Substitutions in an antibody Fv against a Clostridium PqqD family chaperone

The target was a lasso peptide biosynthesis PqqD family chaperone from Clostridium: MVSKLISLDSIVSQKEDVDVTELNKEKIMMDLDKGKYFMLNETGSAIWDTINEPKSVSEIIESIIKEYDIDRETCESTVLEYLEKLRHEEIVFIN

The starting binder was an antibody Fv: VH: EVQLVESGGGLVQPGGSLRLSCAASGFTFSDGIMHWVRKAPGKGLEWVARINLFLGVPRYADSVKGRFTISADTSKNTAYLQMNSLRAEDTAVYYCSRQEFGGGGRGQYWGQGTLVTVSS VL: DIQMTQSPSSLSASVGDRVTITCRASQDILDKLAWYQEKPGKAPKLLIYSADTLQSGVPSRFSGSRSGTDFTLTISSLQPEDFATYYCQQSYAVPRTFGQGTKVEIK

Here is the predicted structure of the unmutated complex.
């Protein structure tokens, strides 16, 4: 699989049919196909919630900035780093 | 040996309620997903609902949302489908089916089915 | 919802024939497709999962394949016990959806 750099115009989507429950602003998520579960911290949970429909990375960043007191540069690097981790776990797809 | 046994089907008037049961044996109950699938007369198979028995997360087809509730009692190794506000189009044989975690989404195990007839 | 368009709706065949049934998904579902066999009065029986993986205990005359969003079930040499209705099902997204079914009948 050829890995492409994630850019601001990359489209991010959730893996379908992932079961999610919440505990204290964090998420417990289960990839049913692999039979594995994951914890998302508050940051990962916020990113996950913004991509309930496919969105560009720039749209994700705008959504996070609206809700949190964070500068754009920090938000951008944090979002890109986290999306790479989620792509590695194969629970998001980057188009 | 893995067994799934449905019960609770019967004849009911439109607007009525029934509760279906799926008694399970031969595996660790909470390590999987239970599905309900139905087959109406003259029609194909239709997925109805499922419940993640580890997390307790249910999911439903649009045709039954708000009317049907899937649940489970792990102490009895039994899944349930509570069917309210029944309509004639809900008439079908209802099957429960077991999906193991990590099994590629497959429905390997099925019960024999239980008939629900919704008629005046 | 993801529509699964199955064709043909029915076919007539003789014992020994090669039978091919197709199923097209309305969007990408990766390999999350299963094939089921249904006989009157019996629960569905899983034949193929993950598009091309044969379920344990299923005869090797059954096979599955994928090309993009087009999926195929093949019975290489039809046997008397294979006259049944066949369904594809996607398990990629909720709600899970079945094709309309293909009835395989004796010619």
């Amino acid at each position: 699989m050829v890995s492409k750099l994630i850019s601001l115009d990359s489209i991010v989507s959730q893996k379908e049919d992932v079961d999610v429950t919440e505990l204290n602003k964090e998420k417990i998520m289960m990839d049913l196909d692999k039979g594995k579960y994951f914890m998302l911290n508050e940051t990962g949970s916020a990113i996950w919630d913004t991509i309930n429909e496919p969105k560009s990375v720039s749209e994700i960043i705008e959504s996070i900035i609206k809700e949190y007191d964070i500068d754009r540069e920090t938000c951008e690097s944090t979002v890109l780093e986290y999306l790479e981790k989620l792509r590695h776990e194969e629970i998001v797809f980057i188009n | 040996e893995v067994q799934l046994v449905e019960s609770g089907g019967g004849l009911v008037q439109p607007g009525g309620s029934l509760r279906l049961s799926c008694a399970a044996s031969g595996f660790t109950f909470s390590d999987g997903i239970m599905h309900w699938v139905r087959k109406a007369p003259g029609k194909g198979l239709e997925w109805v609902a499922r419940i993640n028995l580890f997390l307790g997360v249910p999911r439903y087809a649009d045709s039954v949302k708000g009317r049907f509730t899937i649940s489970a009692d792990t102490s009895k190794n039994t899944a349930y489908l509570q069917m309210n506000s029944l309509r004639a189009e809900d008439t079908a044989v209802y099957y429960c089916s077991r999906q193991e975690f990590g099994g590629g989404g497959r429905g390997q195990y099925w019960g024999q089915g239980t008939l629900v007839t919704v008629s005046s | 919802d993801i529509q699964m368009t199955q064709s043909p709706s029915s076919l007539s065949a003789s014992v020994g024939d090669r039978v091919t049934i197709t199923c097209r998904a309305s969007q990408d579902i990766l390999d999350k497709l299963a094939w089921y066999q249904e006989k009157p009065g019996k629960a569905p029986k899983l034949l193929i999962y993950s598009a091309d993986t044969l379920q344990s205990g299923v005869p090797s005359r059954f096979s599955g394949s994928r090309s993009g969003t087009d999926f195929t079930l093949t019975i290489s040499s039809l046997q008397p016990e294979d006259f049944a209705t066949y369904y594809c099902q996607q398990s990629y997204a909720v709600p899970r959806t079945f094709g309309q079914g293909t009835k395989v009948e004796i010619k």

Binder residues carry the prefix H: for the heavy chain or L: for the light chain, and target residues have no prefix. Numbering runs sequentially along each chain rather than following an antibody scheme.

The site had an acidic stretch, running from Glu16 and Asp17 in a loop to Asp19 in a strand. Beside it lay a more hydrophobic patch of Met30, Leu32 and Tyr37, bordered by Asp33. In the starting design, H:Arg50 formed salt bridges with Asp17 and Asp19, and H:Arg59 also paired with Asp19. H:Ile33, H:Phe54 and H:Phe101 covered the hydrophobic patch, while the light chain reached Glu16 and Asp33.

Each trial was made from, and compared with, the best design so far, called the parent sequence. All structures and changes in binding came from computation, not experiment.

Trial 1. H:I33L was predicted to be advantageous. This CDR-H1 residue lay against Leu32 both before and after the substitution, while elsewhere L:Lys32 lost its close packing with Asp33. Leucine has the same size as isoleucine but branches farther from the backbone, so it may have fitted Leu32 more comfortably, though the contacts alone did not explain the gain. H:Leu33 was carried forward.

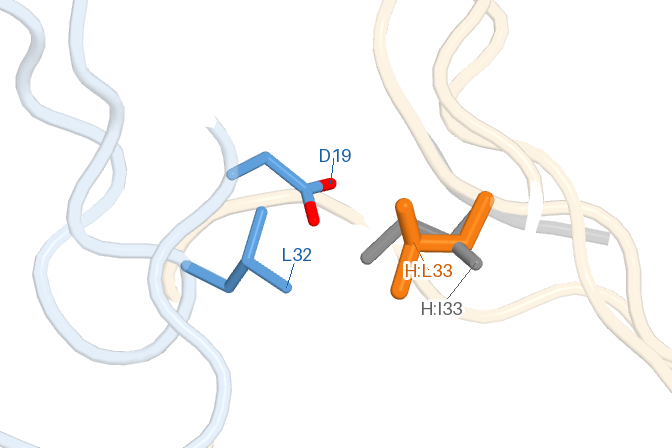
H:I33L, with the old side chain in gray, the new one in orange, and target residues Asp19 and Leu32 in blue. The close-ups each come from a single predicted structure, whose polar contacts are dashed; some don't hold up in repeat predictions, and the text doesn't count them.

Trial 2. H:F101R made the Fv less likely to bind, by the model. The CDR-H3 phenylalanine had rested on Met30 and Leu32. Arginine kept Met30, reached Gly35 and Tyr37, and hydrogen-bonded to the Gly35 backbone, but it left Leu32. The backbone hydrogen bond between H:Gly102 and Leu32 also disappeared, as did the contact of H:Phe54 with Met30. The new interactions apparently could not repay a looser hold on this nonpolar patch, and phenylalanine stayed.

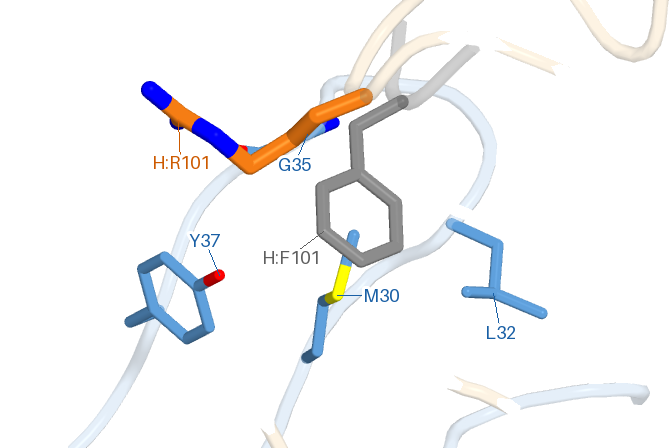
H:F101R beside target residues Met30, Leu32, Gly35 and Tyr37.

Trial 3. H:L33I/H:G107L was predicted to be tolerated, with no clear change. The restored isoleucine still met Leu32, and neither glycine nor leucine at H:107 made a lasting contact with the target. Elsewhere, H:Gly104 gained a backbone hydrogen bond with Asp33, and L:Lys32 settled against that residue again. These gains may have offset the reversal of the first trial. The parent sequence was kept.

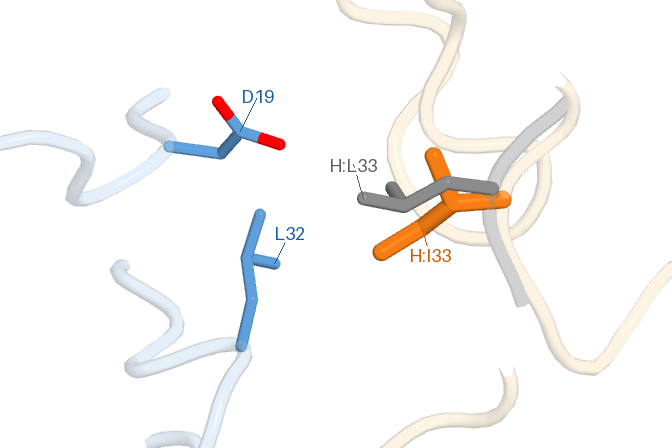
H:L33I with target residues Asp19 and Leu32.

Trial 4. With L:S91T/L:R96K, the design was more likely to bind, by the model. Neither original CDR-L3 residue had engaged the target consistently, and L:Thr91 did not either. L:Lys96, however, formed a salt bridge with Asp17. Since arginine is also positive, the difference may have lain in how the slimmer lysine placed its charge. That bridge was a plausible source of the gain, but the substitutions were not tested separately. Both entered the parent sequence.

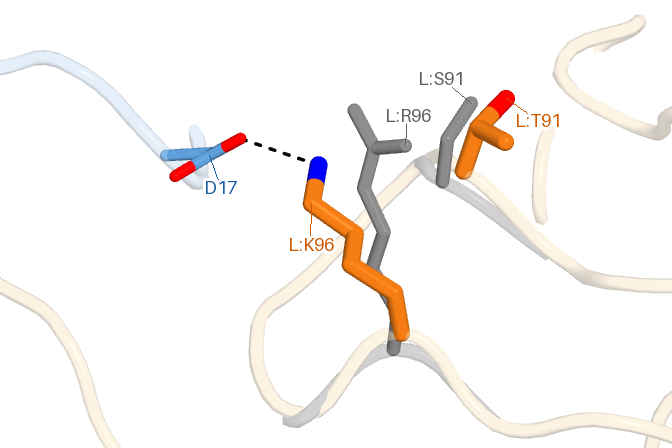
L:S91T/L:R96K shown with target residue Asp17.

Trial 5. The prediction for H:F54Q/H:V57I was advantageous. In CDR-H2, H:Phe54 had leaned on Met30 and Tyr37, whereas glutamine offered Tyr37 a hydrogen bond. Isoleucine at H:57 kept valine's contact with Asp19 while adding a little bulk. Their neighbours adjusted too: H:Leu55 traded Asp19 for Tyr37, and H:Asn52 no longer pressed against Asp19. An aromatic ring is a more natural partner for leucine than a carboxylate is, which may have helped. Both substitutions were carried forward, although this trial could not divide the credit.

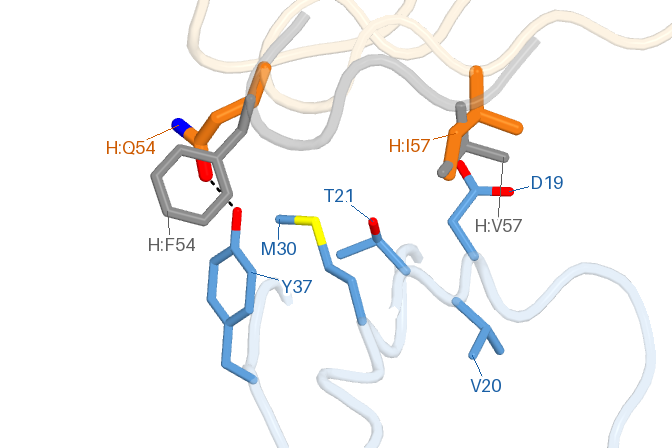
H:F54Q/H:V57I among target residues Asp19, Val20, Thr21, Met30 and Tyr37.

Trial 6. H:I57V was predicted to be damaging. Valine still touched Asp19, but H:Leu55 lost its contact with Tyr37. Because H:Gln54 remained, this reversal isolated H:57 and showed that the model preferred isoleucine in this setting. Its extra carbon may have helped by supporting the neighbouring leucine against the target. The parent sequence retained H:Ile57.

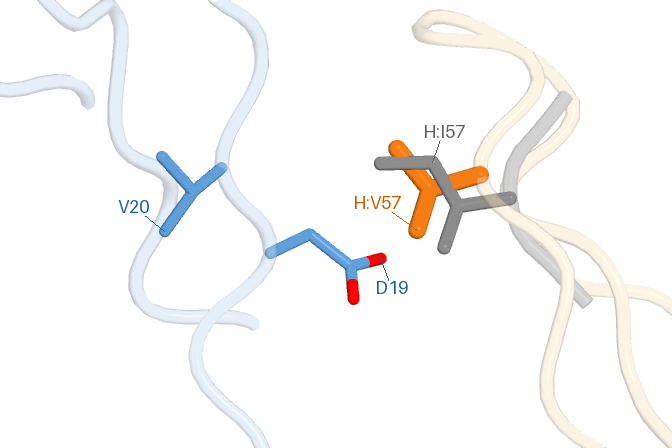
H:I57V next to target residues Asp19 and Val20.

Trial 7. H:F101Y/L:Y92R left the Fv about as likely to bind, by the model. Tyrosine at H:101 covered Met30 and Leu32 as phenylalanine had, suggesting that the ring could do the same job with a hydroxyl attached. L:Tyr92 had lain against Glu16, but arginine only grazed Glu16, Asp17 and Phe93, forming no salt bridge despite the nearby acids. H:Leu55 also exchanged Met30 for Asp19. Neither substitution was adopted.

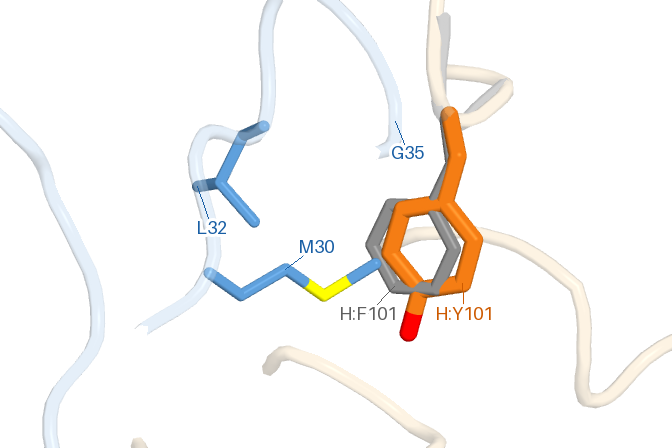
H:F101Y with target residues Met30, Leu32 and Gly35.

Trial 8. H:R50N/H:R59K was predicted to be severely damaging. H:Arg50 had bridged Asp17 and Asp19, and the short, neutral asparagine found no stable partner. Lysine at H:59 preserved the salt bridge to Asp19, yet the Fv shifted on the target and H:Leu55 came away from Tyr37. Losing a long, positive side chain between the aspartates seemed the likeliest cause, though a cost from the lysine could not be excluded. Both arginines stayed.

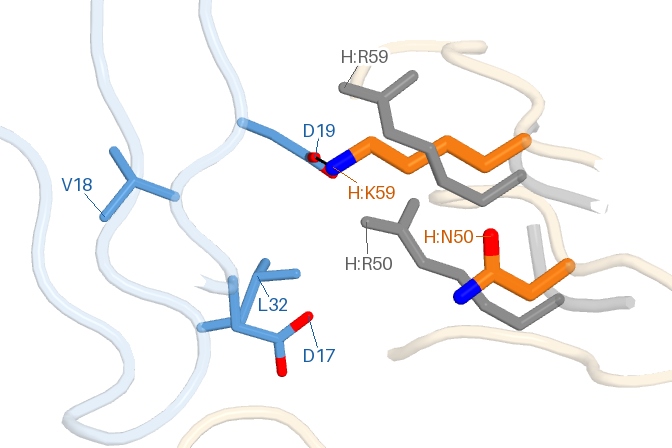
H:R50N/H:R59K alongside target residues Asp17, Val18, Asp19 and Leu32.

Trial 9. After H:I57V/L:L30E, binding was less likely, by the model. Valine again stayed on Asp19 while H:Leu55 left Tyr37, this time for Asp19. Glutamate at L:30 only brushed Phe93, as leucine had, but nearby L:Lys32 lost its salt bridge with Asp33. The added negative charge may have competed for that lysine. Since H:I57V had been unfavorable alone, the glutamate's own effect remained uncertain. The parent sequence was unchanged.

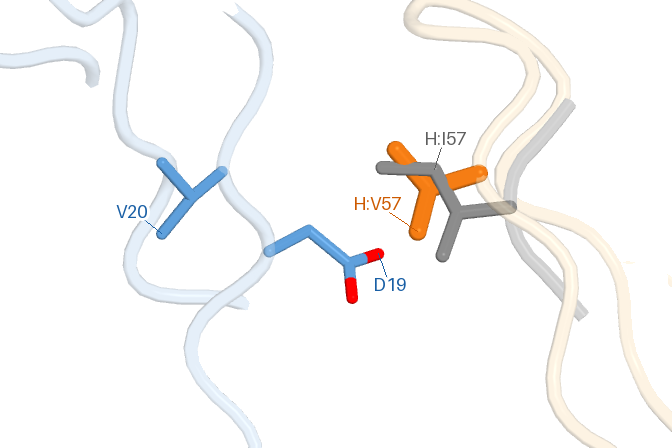
H:I57V shown with target residues Asp19 and Val20.

Trial 10. H:R59Y was strongly damaging in the prediction. The arginine's salt bridge with Asp19 vanished, and the Fv adopted a different pose, with the tyrosine against Glu73, outside the original site. This single substitution showed the importance of H:59 directly. A neutral ring cannot balance a carboxylate's charge, so the lost pairing had probably helped hold the binder in position. The substitution was discarded.

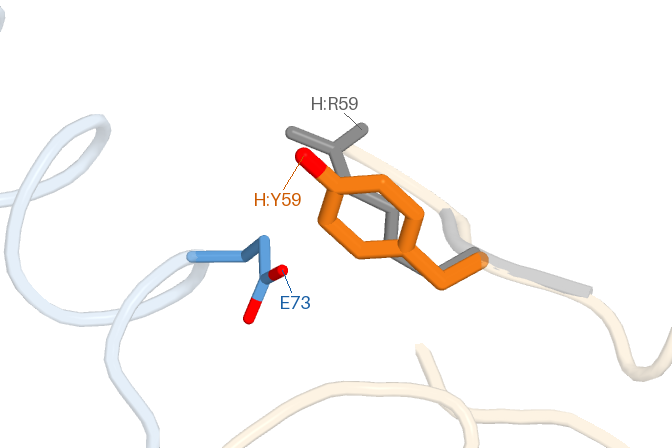
H:R59Y near target residue Glu73, with the old binder laid onto the new pose.

Trial 11. H:F101M/H:G105H gave a design that was less likely to bind, by the model. Methionine kept the contacts with Met30 and Leu32 and added Gly35 and Tyr37. Histidine lay against Leu32 and Asp33, where glycine had only skimmed Asp33. Meanwhile, H:Leu55 moved from Tyr37 to Asp19. Touching more of the target was therefore not enough. The flexible methionine may have been a poor replacement for a ring, or histidine may have strained the glycine-rich loop. Neither was kept.

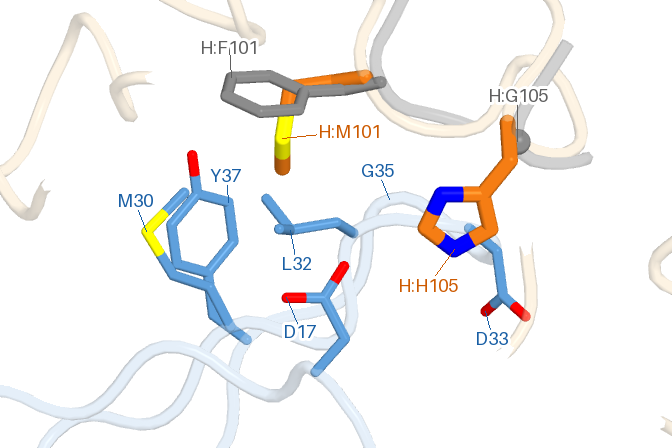
H:F101M/H:G105H with target residues Asp17, Met30, Leu32, Asp33, Gly35 and Tyr37.

Trial 12. L:Y92D was predicted to be tolerated, bringing neither gain nor loss. Aspartate lay against Glu16 as tyrosine had, even though both partners were now acidic, and L:Lys32 came close to the similarly charged Lys15. Together with the earlier arginine variant, this suggested that L:92 was a permissive position where the side chain contributed little. The parent sequence kept its tyrosine.

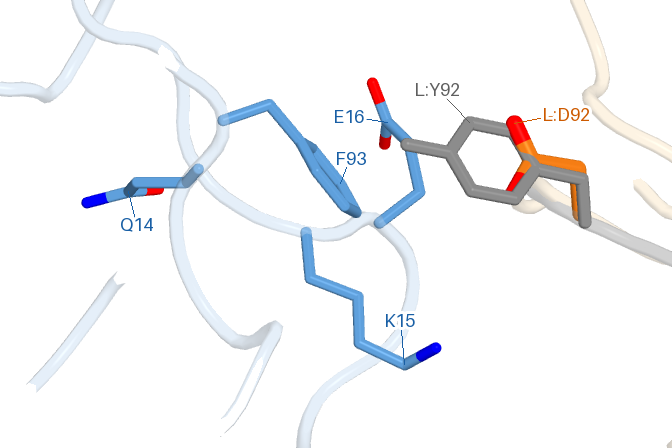
L:Y92D beside target residues Gln14, Lys15, Glu16 and Phe93.

Trial 13. With H:L55Y/L:K32R, the Fv was no more or less likely to bind, by the model. Tyrosine preserved leucine's contacts with Met30 and Tyr37 and extended to Thr21. Arginine maintained the salt bridge with Asp33 and nestled against it. L:Tyr92 also gained a contact with Lys15 and a hydrogen bond to the Glu16 backbone. The replacements seemed to fill the existing roles, with no net benefit from the additions, and were not carried forward.

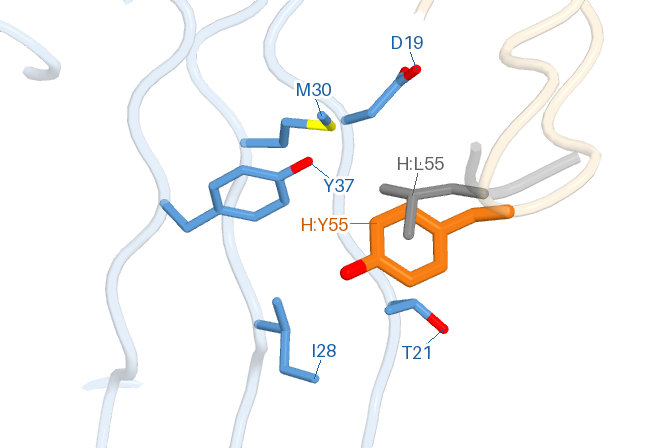
H:L55Y among target residues Asp19, Thr21, Ile28, Met30 and Tyr37.

Trial 14. H:R50Q/H:R59K was predicted to be damaging. The salt bridges from these positions to Asp17 and Asp19 were lost, and the binder docked differently, with glutamine hydrogen-bonded to Thr74 and lysine just reaching Glu73. Glutamine is longer than asparagine but equally uncharged, so the result again pointed to a need for positive charge at H:50. That remained an inference, because both variants also carried H:R59K. The parent sequence stood.

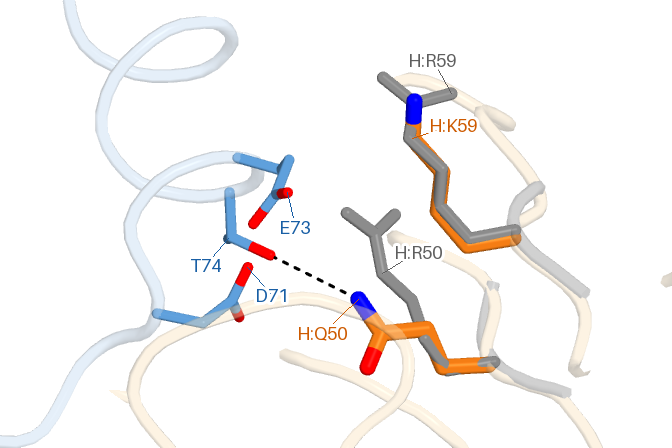
H:R50Q/H:R59K near target residues Asp71, Glu73 and Thr74, with the old binder laid onto the new pose.

Trial 15. H:G102K made the Fv far less likely to bind, by the model. The glycine's backbone had hydrogen-bonded to the backbone of Leu32. The variant could not be placed reliably on the target, so its contacts were unknown. A long side chain may have obstructed this close approach, or the loop may have needed a conformation that glycine adopts more easily. Glycine was retained.

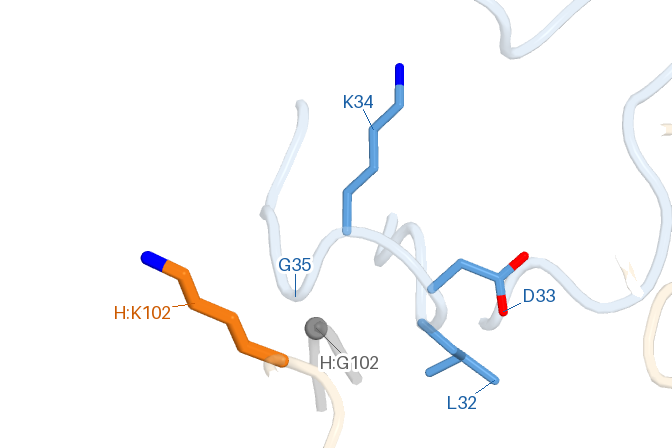
H:G102K laid onto the earlier design's pose, with target residues Leu32, Asp33, Lys34 and Gly35.

The best design overall came from trial 5 and carried H:I33L/H:F54Q/H:V57I/L:S91T/L:R96K: VH: EVQLVESGGGLVQPGGSLRLSCAASGFTFSDGLMHWVRKAPGKGLEWVARINLQLGIPRYADSVKGRFTISADTSKNTAYLQMNSLRAEDTAVYYCSRQEFGGGGRGQYWGQGTLVTVSS VL: DIQMTQSPSSLSASVGDRVTITCRASQDILDKLAWYQEKPGKAPKLLIYSADTLQSGVPSRFSGSRSGTDFTLTISSLQPEDFATYYCQQTYAVPKTFGQGTKVEIK

By the model, it was far more likely to bind than the starting Fv, and its interface was predicted with confidence.

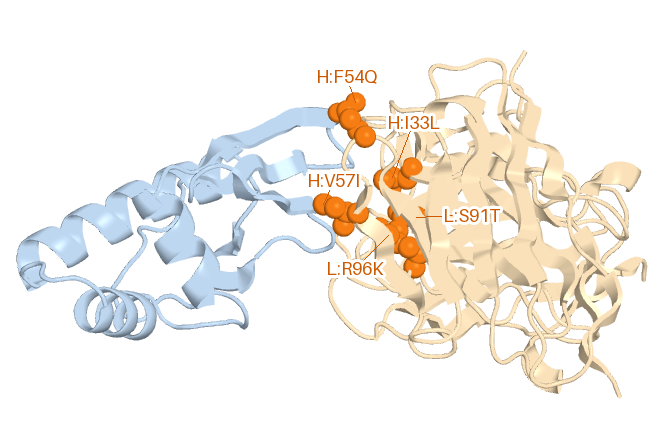
The whole final complex, with the target in pale blue, the binder in pale orange, and side chains that differ from the start as orange spheres.

Against this target, the predictions favored well-placed positive side chains along the acidic stretch: H:Arg50 between Asp17 and Asp19, H:Arg59 on Asp19, and L:Lys96 on Asp17. Over the hydrophobic patch, they favored leucine at H:33 and an aromatic ring at H:101, with leucine or tyrosine at H:55. Isoleucine was preferred to valine at H:57, and the best design also had H:Gln54 hydrogen-bonded to Tyr37. Along the target's loop, H:Gly102 and H:Gly104 paired backbone to backbone with Leu32 and Asp33, while either lysine or arginine at L:32 could bridge to Asp33. L:92 accepted very different side chains.

The changes to avoid, on these predictions, were removing the positive charge at H:59 and probably H:50, giving up the ring at H:101, shortening H:57 to valine, and putting a bulky residue in place of H:Gly102.